Substitutions in a nanobody directed at a thioesterase domain-containing protein

The site on this target, a thioesterase domain-containing protein from Betaproteobacteria, is a patch of strands and loops where acidic and basic side chains lie among leucines and aromatic rings. A binder must cover the nonpolar parts without stripping water from charges it cannot pair. All structures and changes in binding described here were predicted by a computational model, and none was observed experimentally.

Target sequence: MSGKPSKRALAQLLGRSRFMRAYGFQLVSADDDSCTISMPFRRALERPGGTVNGPALMAAADCAMWMAIKRHIGIEHDAVTAELNTAFLNAARRETVYCTARILKLGKRMIYGTAECHDRRGKLFTHHSVTYARI

Starting nanobody: QVQLQESGGGLVQAGGSLRLSCAASGSPISDYMTTWYRQAPGKQREWVATMSRDGTGYYASSVEGRFTLSRDNAKNTVYLQMNSLKPEDTAVYYCNLFDPEKSYWGQGTQVTVSS

The predicted pose of the binder on its target:
């Protein structure tokens, strides 16, 4: 019994995750090694200067990576963030952010990938390297 | 269905230059974000550069100022111009095309920089 979780199953998991609710994450797509989520603009996420705050972009990256991992290892198996590195490249200004995570190495204990926050056209706001530990 | 072919790798002396190509077929390459990754032996695959759909390039700090992305829509190809190459740039370089619905990978091209 090893089918990968459906997009619907992943979206349901995302929707019941209370601590992510403030961000409004929505699952946009999921394939074998990647997932894209969206984060709508909300005033609570705005920093002074009219841009989406850095921690929100990092939360999107962590969430996208978490979804990609769940797609790959199954919803019933767990992993936790061990490291997240962020390069801030451009401001996101009162706009929907998309975040795409890709698994690059799936180890027995450690899972490594990247995530990028971007606009619909691919203007890059951030790039992240992300490591999870299976538990 | 989109297919990718990387090319342009090879052996070059430190300080030299190479131009990698990521040629797509089956769909316009400009419909995708194009990302270059590299993987050295015994290391994790790392991000090198990303071209947005509008053609703007973004670079990892380790390569910024030395590597440049460009795109030729008539040839359906994204290029990575690599200048001032260093031994630590030695790796297999992979091209990835992505839109929110699909992701495609090439097979990789080897770059070896000798002193």
């Amino acid at each position: 019994m090893s089918g990968k979780p459906s997009k619907r199953a992943l979206a349901q998991l995302l929707g019941r995750s209370r601590f992510m609710r403030a961000y409004g994450f929505q699952l946009v797509s999921a394939d074998d090694d990647s997932c894209t989520i969206s984060m709508p603009f909300r005033r609570a996420l705005e920093r002074p200067g009219g841009t989406v705050n850095g921690p929100a972009l990092m939360a999107a990256a962590d969430c996208a990576m978490w979804m990609a991992i769940k797609r790959h290892i199954g919803i019933e198996h767990d992993a936790v963030t061990a490291e997240l590195n962020t390069a801030f490249l451009n401001a996101a200004r009162r706009e929907t952010v998309y975040c795409t995570a890709r698994i690059l190495k799936l180890g027995k204990r450690m899972i490594y990938g990247t995530a990028e926050c971007h606009d619909r056209r691919g203007k890059l706001f951030t790039h992240h390297s992300v490591t999870y530990a299976r538990i | 269905q989109v297919q990718l072919q990387e090319s342009g790798g090879g052996l070059v002396q430190a300080g030299g230059s190479l131009r990698l190509s990521c040629a797509a077929s089956g769909s316009p390459i400009s419909d995708y974000m194009t990302t270059w990754y590299r993987q050295a032996p015994g290391k994790q695959r790392e991000w090198v550069a990303t071209m947005s759909r509008d053609g703007t390039g973004y670079y990892a700090s380790s390569v910024e100022g030395r590597f440049t992305l460009s795109r030729d829509n008539a040839k359906n190809t994204v290029y990575l111009q690599m200048n001032s190459l260093k031994p630590e740039d030695t790796a297999v370089y992979y091209c990835n095309l992505f839109d929110p619905e699909k992701s495609y990978w090439g097979q990789g091209t080897q770059v070896t920089v000798s002193s």

Numbering runs sequentially along each chain, not by an antibody scheme. Substitutions are always in the binder, and target residues are labelled as such. Each mutant was made from and compared with the baseline, the best design up to that point.

Mutant 1. D to E at position 54 lengthened a CDR2 residue that only grazed target R121. The substitution seemed not to matter for predicted binding, and the baseline was kept. E54 also only grazed R121, so extra reach alone had apparently made no useful contact.

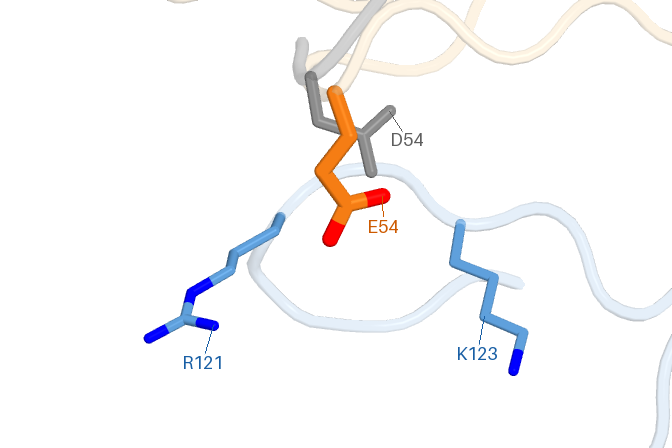
D to E at position 54 near target R121 and K123, with the old side chain gray, the new one orange and target residues blue. In every panel, a dashed line is a polar contact in that particular model; the discussion ignores those that don't recur across predictions.

Mutant 2. CDR2 received T to K at position 50, R to L at position 53 and D to E at position 54. T50 had hydrogen-bonded to target E116 and rested on L124, while R53 lay against target R121, hydrogen-bonded backbone to backbone. Modelled binding strengthened greatly, and this became the baseline. K50 formed a salt bridge with target E116, hydrogen-bonded to the G122 backbone and packed against both residues and L124. L53 preserved the old contacts, and E54 now formed a salt bridge with R121. Elsewhere, binder W47 gained target L89 and L124, while binder Y58 lost L89 and N90. Better charge matching was the likely cause, including removal of a positive charge beside R121, but the credit could not be divided.

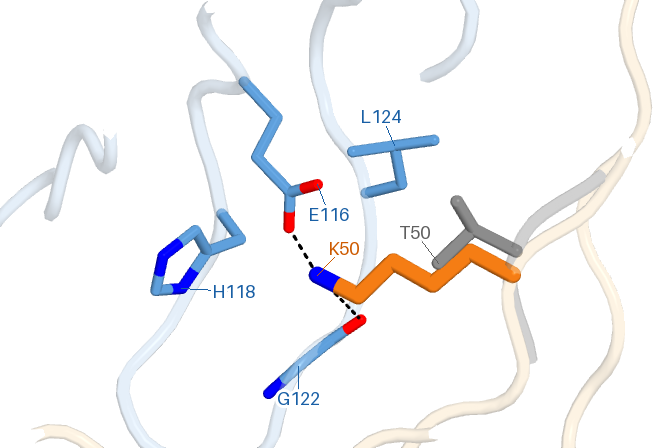
T to K at position 50, with target E116, H118, G122 and L124.

Mutant 3. K to H at position 102 altered a CDR3 residue in marginal contact with target D31. The mutant was predicted to be on par with the baseline and was not retained. H102 was equally peripheral, suggesting that neither side chain contributed much.

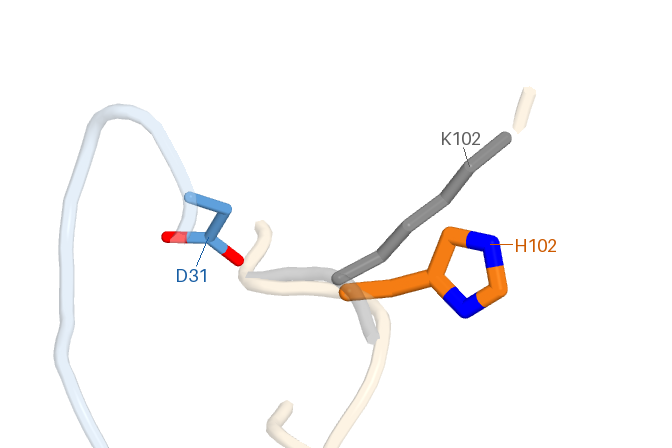
K to H at position 102, with target D31.

Mutant 4. S to D at position 52 was combined with S to T at position 103. S52 had rested on target G122, and S103 had brushed target D31 and D33. Predicted affinity went up, and both were carried forward. D52 still rested on G122, whereas T103 hydrogen-bonded to target D31 and S34 and packed against D33. The branched threonine may have held its hydroxyl in a better orientation, although aspartate could also have suited the basic loop around G122.

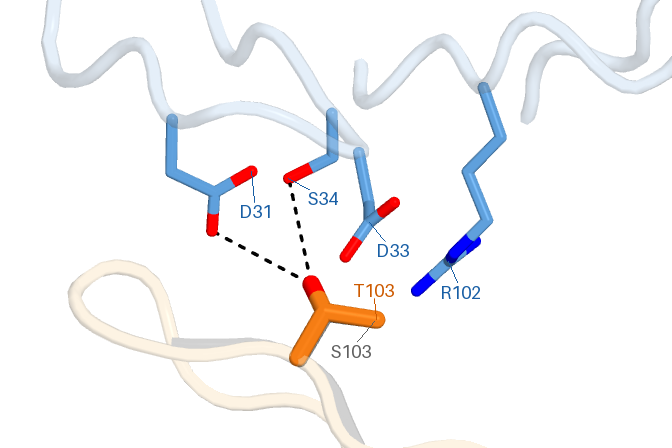
S to T at position 103, with target D31, D33, S34 and R102.

Mutant 5. M to F at position 33 replaced a CDR1 residue that by now contacted only target G122. Computed affinity rose, and the mutant became the baseline. F33 lay against target H118, R121 and G122, probably because a broad, rigid ring covered this surface better than a flexible chain. Binder T103 also exchanged its hydrogen bond to target S34 for one to R102, which binder W105 now touched.

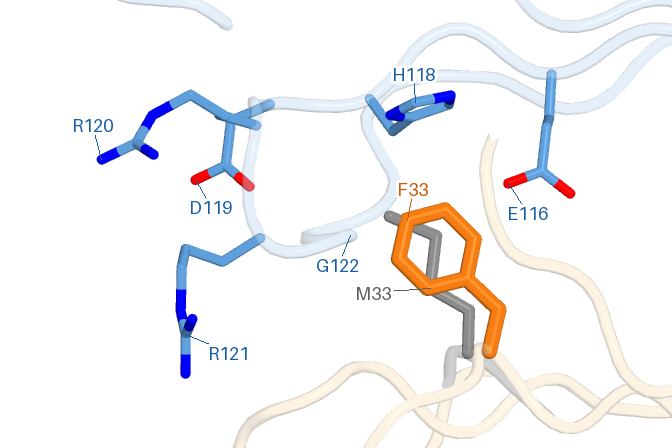
M to F at position 33, with target E116 and H118 through G122.

Mutant 6. F to E at position 33 and K to S at position 50 replaced the ring on target H118, R121 and G122 and the lysine paired with target E116. The pair seemed to hurt predicted binding severely and was discarded. No reliable complex was obtained, so new contacts could not be read. Losing the ring, the salt bridge or both was a plausible cause.

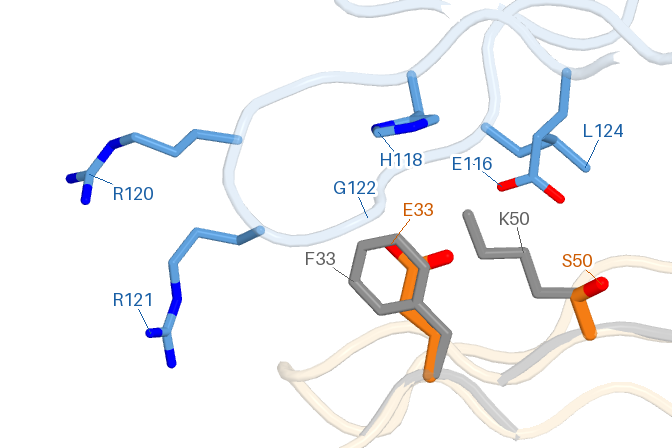
F to E at position 33 and K to S at position 50, with target E116, H118, R121, G122 and L124.

Mutant 7. F to D at position 33 and K to E at position 50 changed the same residues, alongside P to G at position 100, whose backbone had hydrogen-bonded to target S29. Modelled binding weakened sharply, and the baseline stood. The binder could not be placed with confidence. E50 would have faced the like charge of target E116, and glycine may have loosened CDR3.

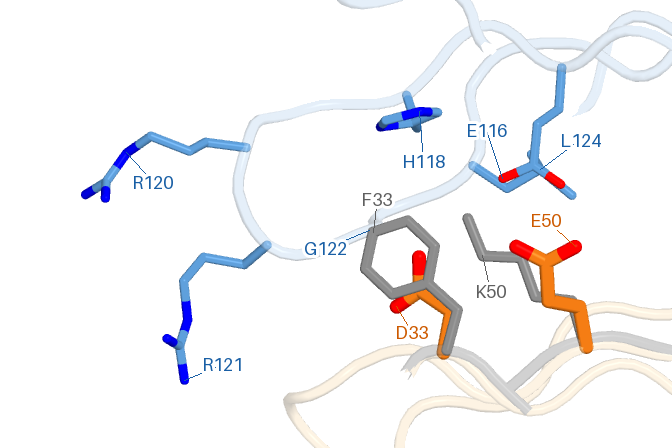
K to E at position 50 and F to D at position 33, with target E116, H118, R121, G122 and L124.

Mutant 8. The substitutions were Y to F at position 58, N to Y at position 96 and P to I at position 100. Y58 had lain on target K123 and L124, N96 had skimmed target R102, and P100 had bonded to target S29. The mutant was predicted to be a far poorer binder and was dropped. Its binding mode was uncertain, leaving the lost hydroxyl, added bulk and altered loop shape as possible causes.

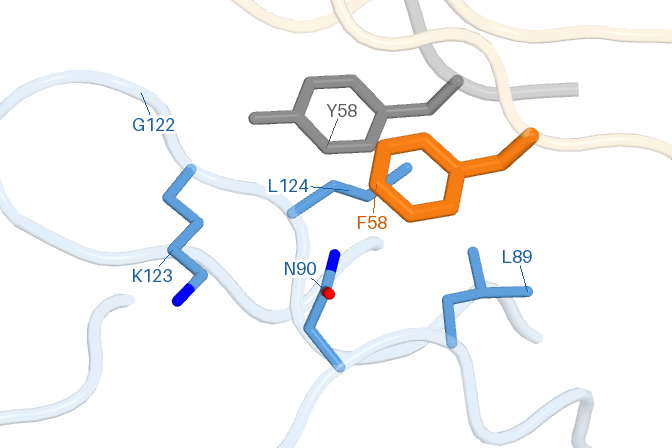
Y to F at position 58, with target L89, N90, K123 and L124.

Mutant 9. Y to W at position 58 enlarged the ring on target K123 and L124, while F to D at position 98 replaced the CDR3 ring on target T100 and R102. Predicted affinity went down steeply, and neither was kept. No dependable structure emerged. Tryptophan may have been too large, or aspartate may have failed to compensate for the lost packing, despite the nearby arginine.

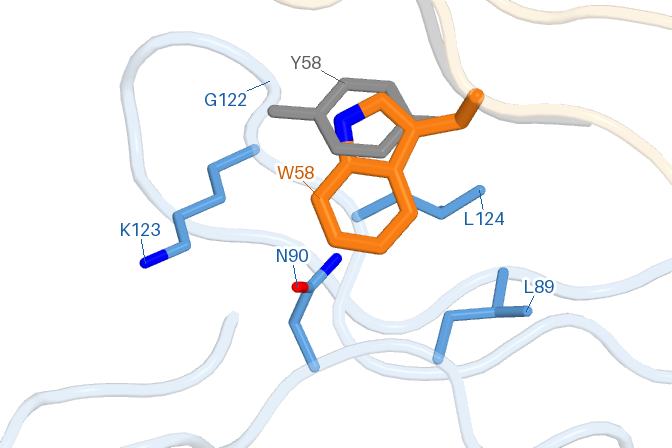
Y to W at position 58, with target L89, N90, K123 and L124.

Mutant 10. K to Y at position 50, N to E at position 96 and F to L at position 98 changed residues that had, respectively, paired with target E116, skimmed R102 and covered T100 and R102. Computed affinity fell heavily, and the baseline was unchanged. The geometry was unresolved, but tyrosine could not have supplied the salt bridge, and leucine offered less surface than phenylalanine.

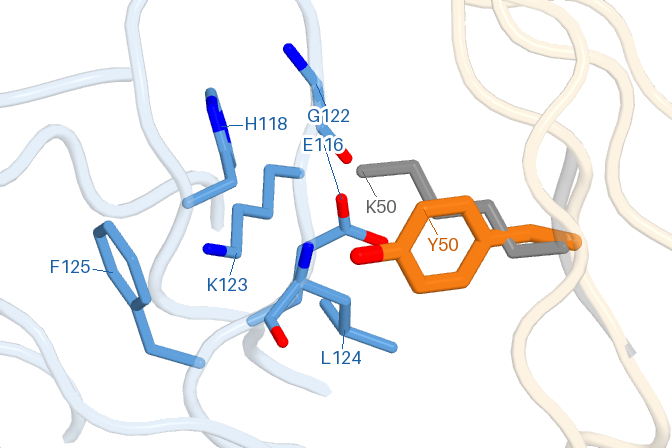
K to Y at position 50, with target E116, H118, G122 and L124.

Mutant 11. K to R at position 50 kept a positive charge on the partner of target E116, and Y to L at position 58 replaced the ring on target K123 and L124. Together they appeared very harmful to predicted binding and were rejected. No convincing arrangement was found. Retaining charge and nonpolar character was apparently insufficient, perhaps because shape also mattered.

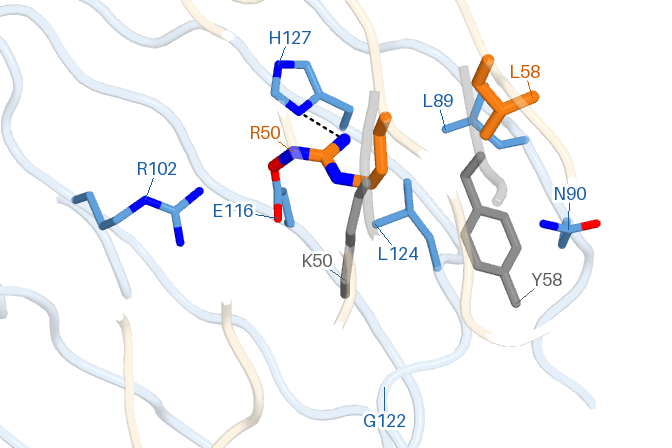
K to R at position 50 and Y to L at position 58, with target L89, E116, G122 and L124.

Mutant 12. F to W at position 33, D to N at position 52 and Y to K at position 58 altered residues that together covered target H118 and R121 through L124. Modelled binding became much weaker, and none was adopted. The complex was too uncertain to interpret, although removing an acid and adding a base beside this positive loop may have been unfavorable.

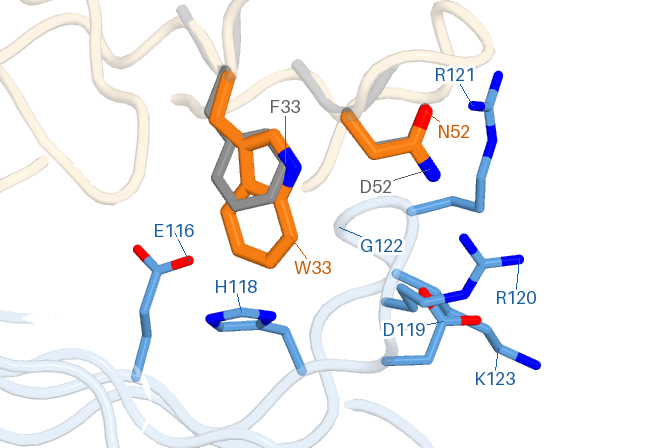
F to W at position 33 and D to N at position 52, with target H118, R121, G122 and K123.

Mutant 13. K to T at position 50 and T to S at position 103 restored two starting residues. K50 had bonded to target E116 and G122, and T103 to target D31 and R102. The mutant was predicted to bind far worse and was set aside. The binder shifted, with T50 touching only target L124 and S103 just brushing target D33, S34 and R102. The loss of polar anchors in both loops was the likely reason, though their shares were not separable.

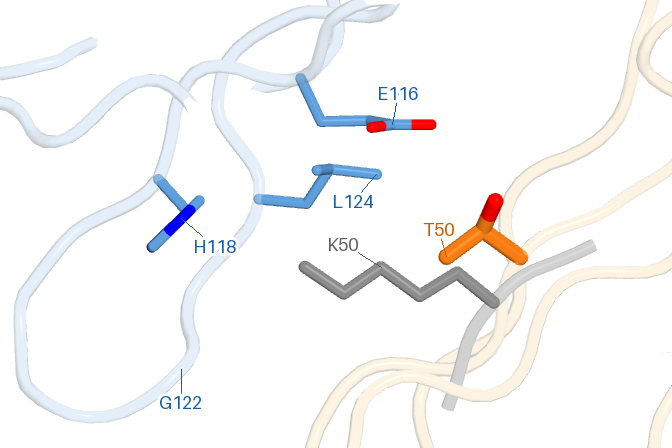
K to T at position 50, with target E116, H118, G122 and L124.

Mutant 14. Y to L at position 58, made alone, replaced the side chain on target K123 and L124. Predicted affinity went down markedly, and the baseline remained. No trustworthy placement was obtained, suggesting that the tyrosine's particular shape or hydroxyl mattered. This substitution could by itself have accounted for mutant 11, leaving arginine at position 50 unjudged.

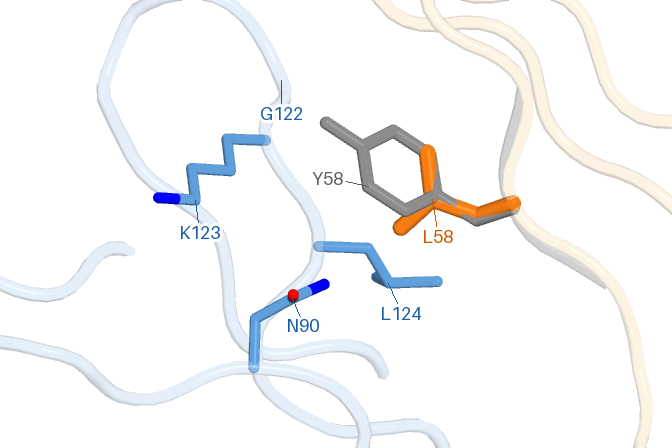
Y to L at position 58, with target N90, G122, K123 and L124.

Mutant 15. E to W at position 54 replaced the salt-bridge partner of target R121. Computed affinity fell greatly, and the substitution was not kept. The binding mode was again undefined. Tryptophan can stack on arginine, but here the lost charge or added bulk apparently outweighed any such benefit.

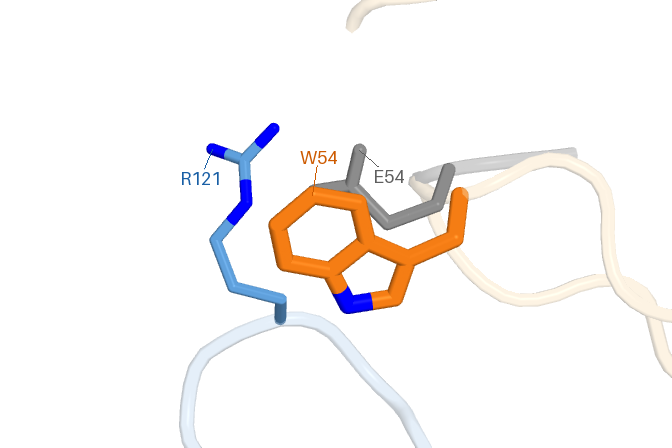
E to W at position 54, with target R121.

Mutant 16. D to E at position 52 and D to E at position 99 lengthened two acids, the first resting on target G122 and the second, in CDR3, lacking a steady target contact. The pair seemed to damage predicted binding badly and was abandoned. No reliable complex resulted, and the earlier contacts did not explain so large an effect from such conservative substitutions.

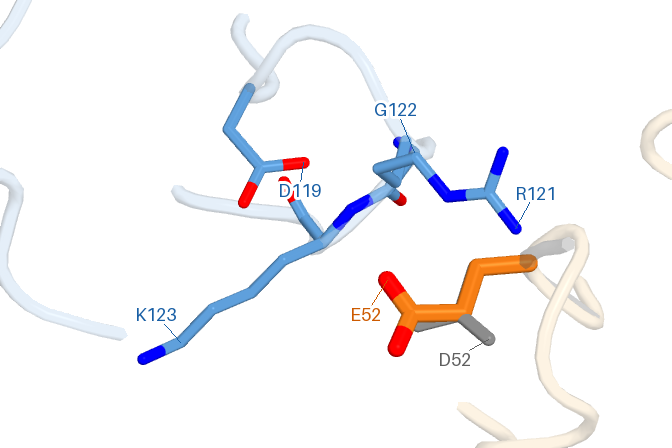
D to E at position 52, with target D119, R121, G122 and K123.

Mutant 17. L to G at position 53 removed a side chain lying on target R121, and Y to K at position 58 replaced the ring on target K123 and L124. Modelled binding weakened drastically, and the baseline was retained. The binder's position could not be established. Glycine may have loosened the backbone bonded to R121, and lysine may have repelled K123.

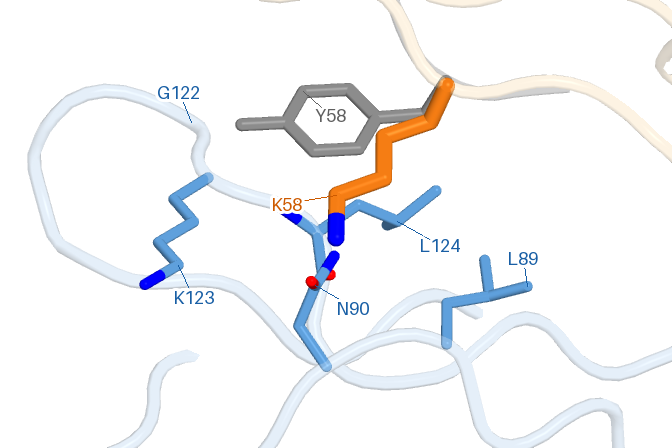
Y to K at position 58, with target L89, N90, K123 and L124.

The best design overall was mutant 5, carrying F33, K50, D52, L53, E54 and T103. It had a confidently modelled interface and was predicted to bind far better than the starting nanobody.

Final sequence: QVQLQESGGGLVQAGGSLRLSCAASGSPISDYFTTWYRQAPGKQREWVAKMDLEGTGYYASSVEGRFTLSRDNAKNTVYLQMNSLKPEDTAVYYCNLFDPEKTYWGQGTQVTVSS

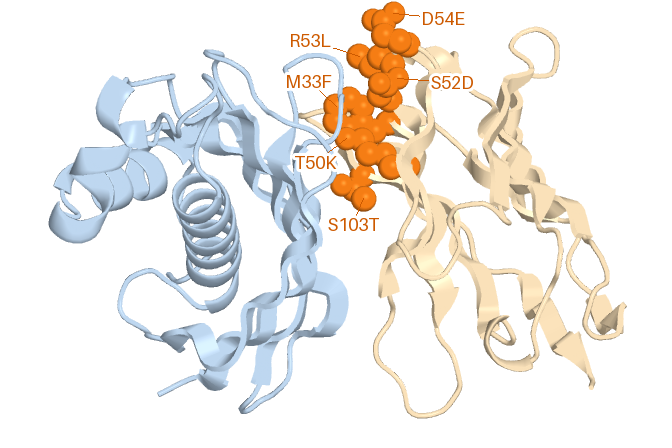
The final complex, with the target pale blue, the binder pale orange and side chains that differ from the start as orange spheres.

The predictions favored a binder fitted closely to target E116 through L124. They favored lysine at position 50 to pair with E116, glutamate at 54 to pair with R121, phenylalanine at 33 over H118, R121 and G122, and tyrosine at 58 on K123 and L124, with aspartate at 52 and leucine at 53 alongside. In CDR3 they favored threonine at 103 for hydrogen bonds to target D31 and R102, with binder F98 and P100 retained, while position 102 accepted lysine or histidine. Binder framework residues Y37, Q44, R45, W47 and W105, never varied, covered a largely nonpolar surface including target L89, L104, Y112 and H127.

The clearest substitutions to avoid were leucine at 58 and tryptophan at 54, each predicted to be very harmful alone. The predictions also disfavored every mutant that gave up binder K50 or F33, or otherwise replaced Y58, though these all carried accompanying substitutions.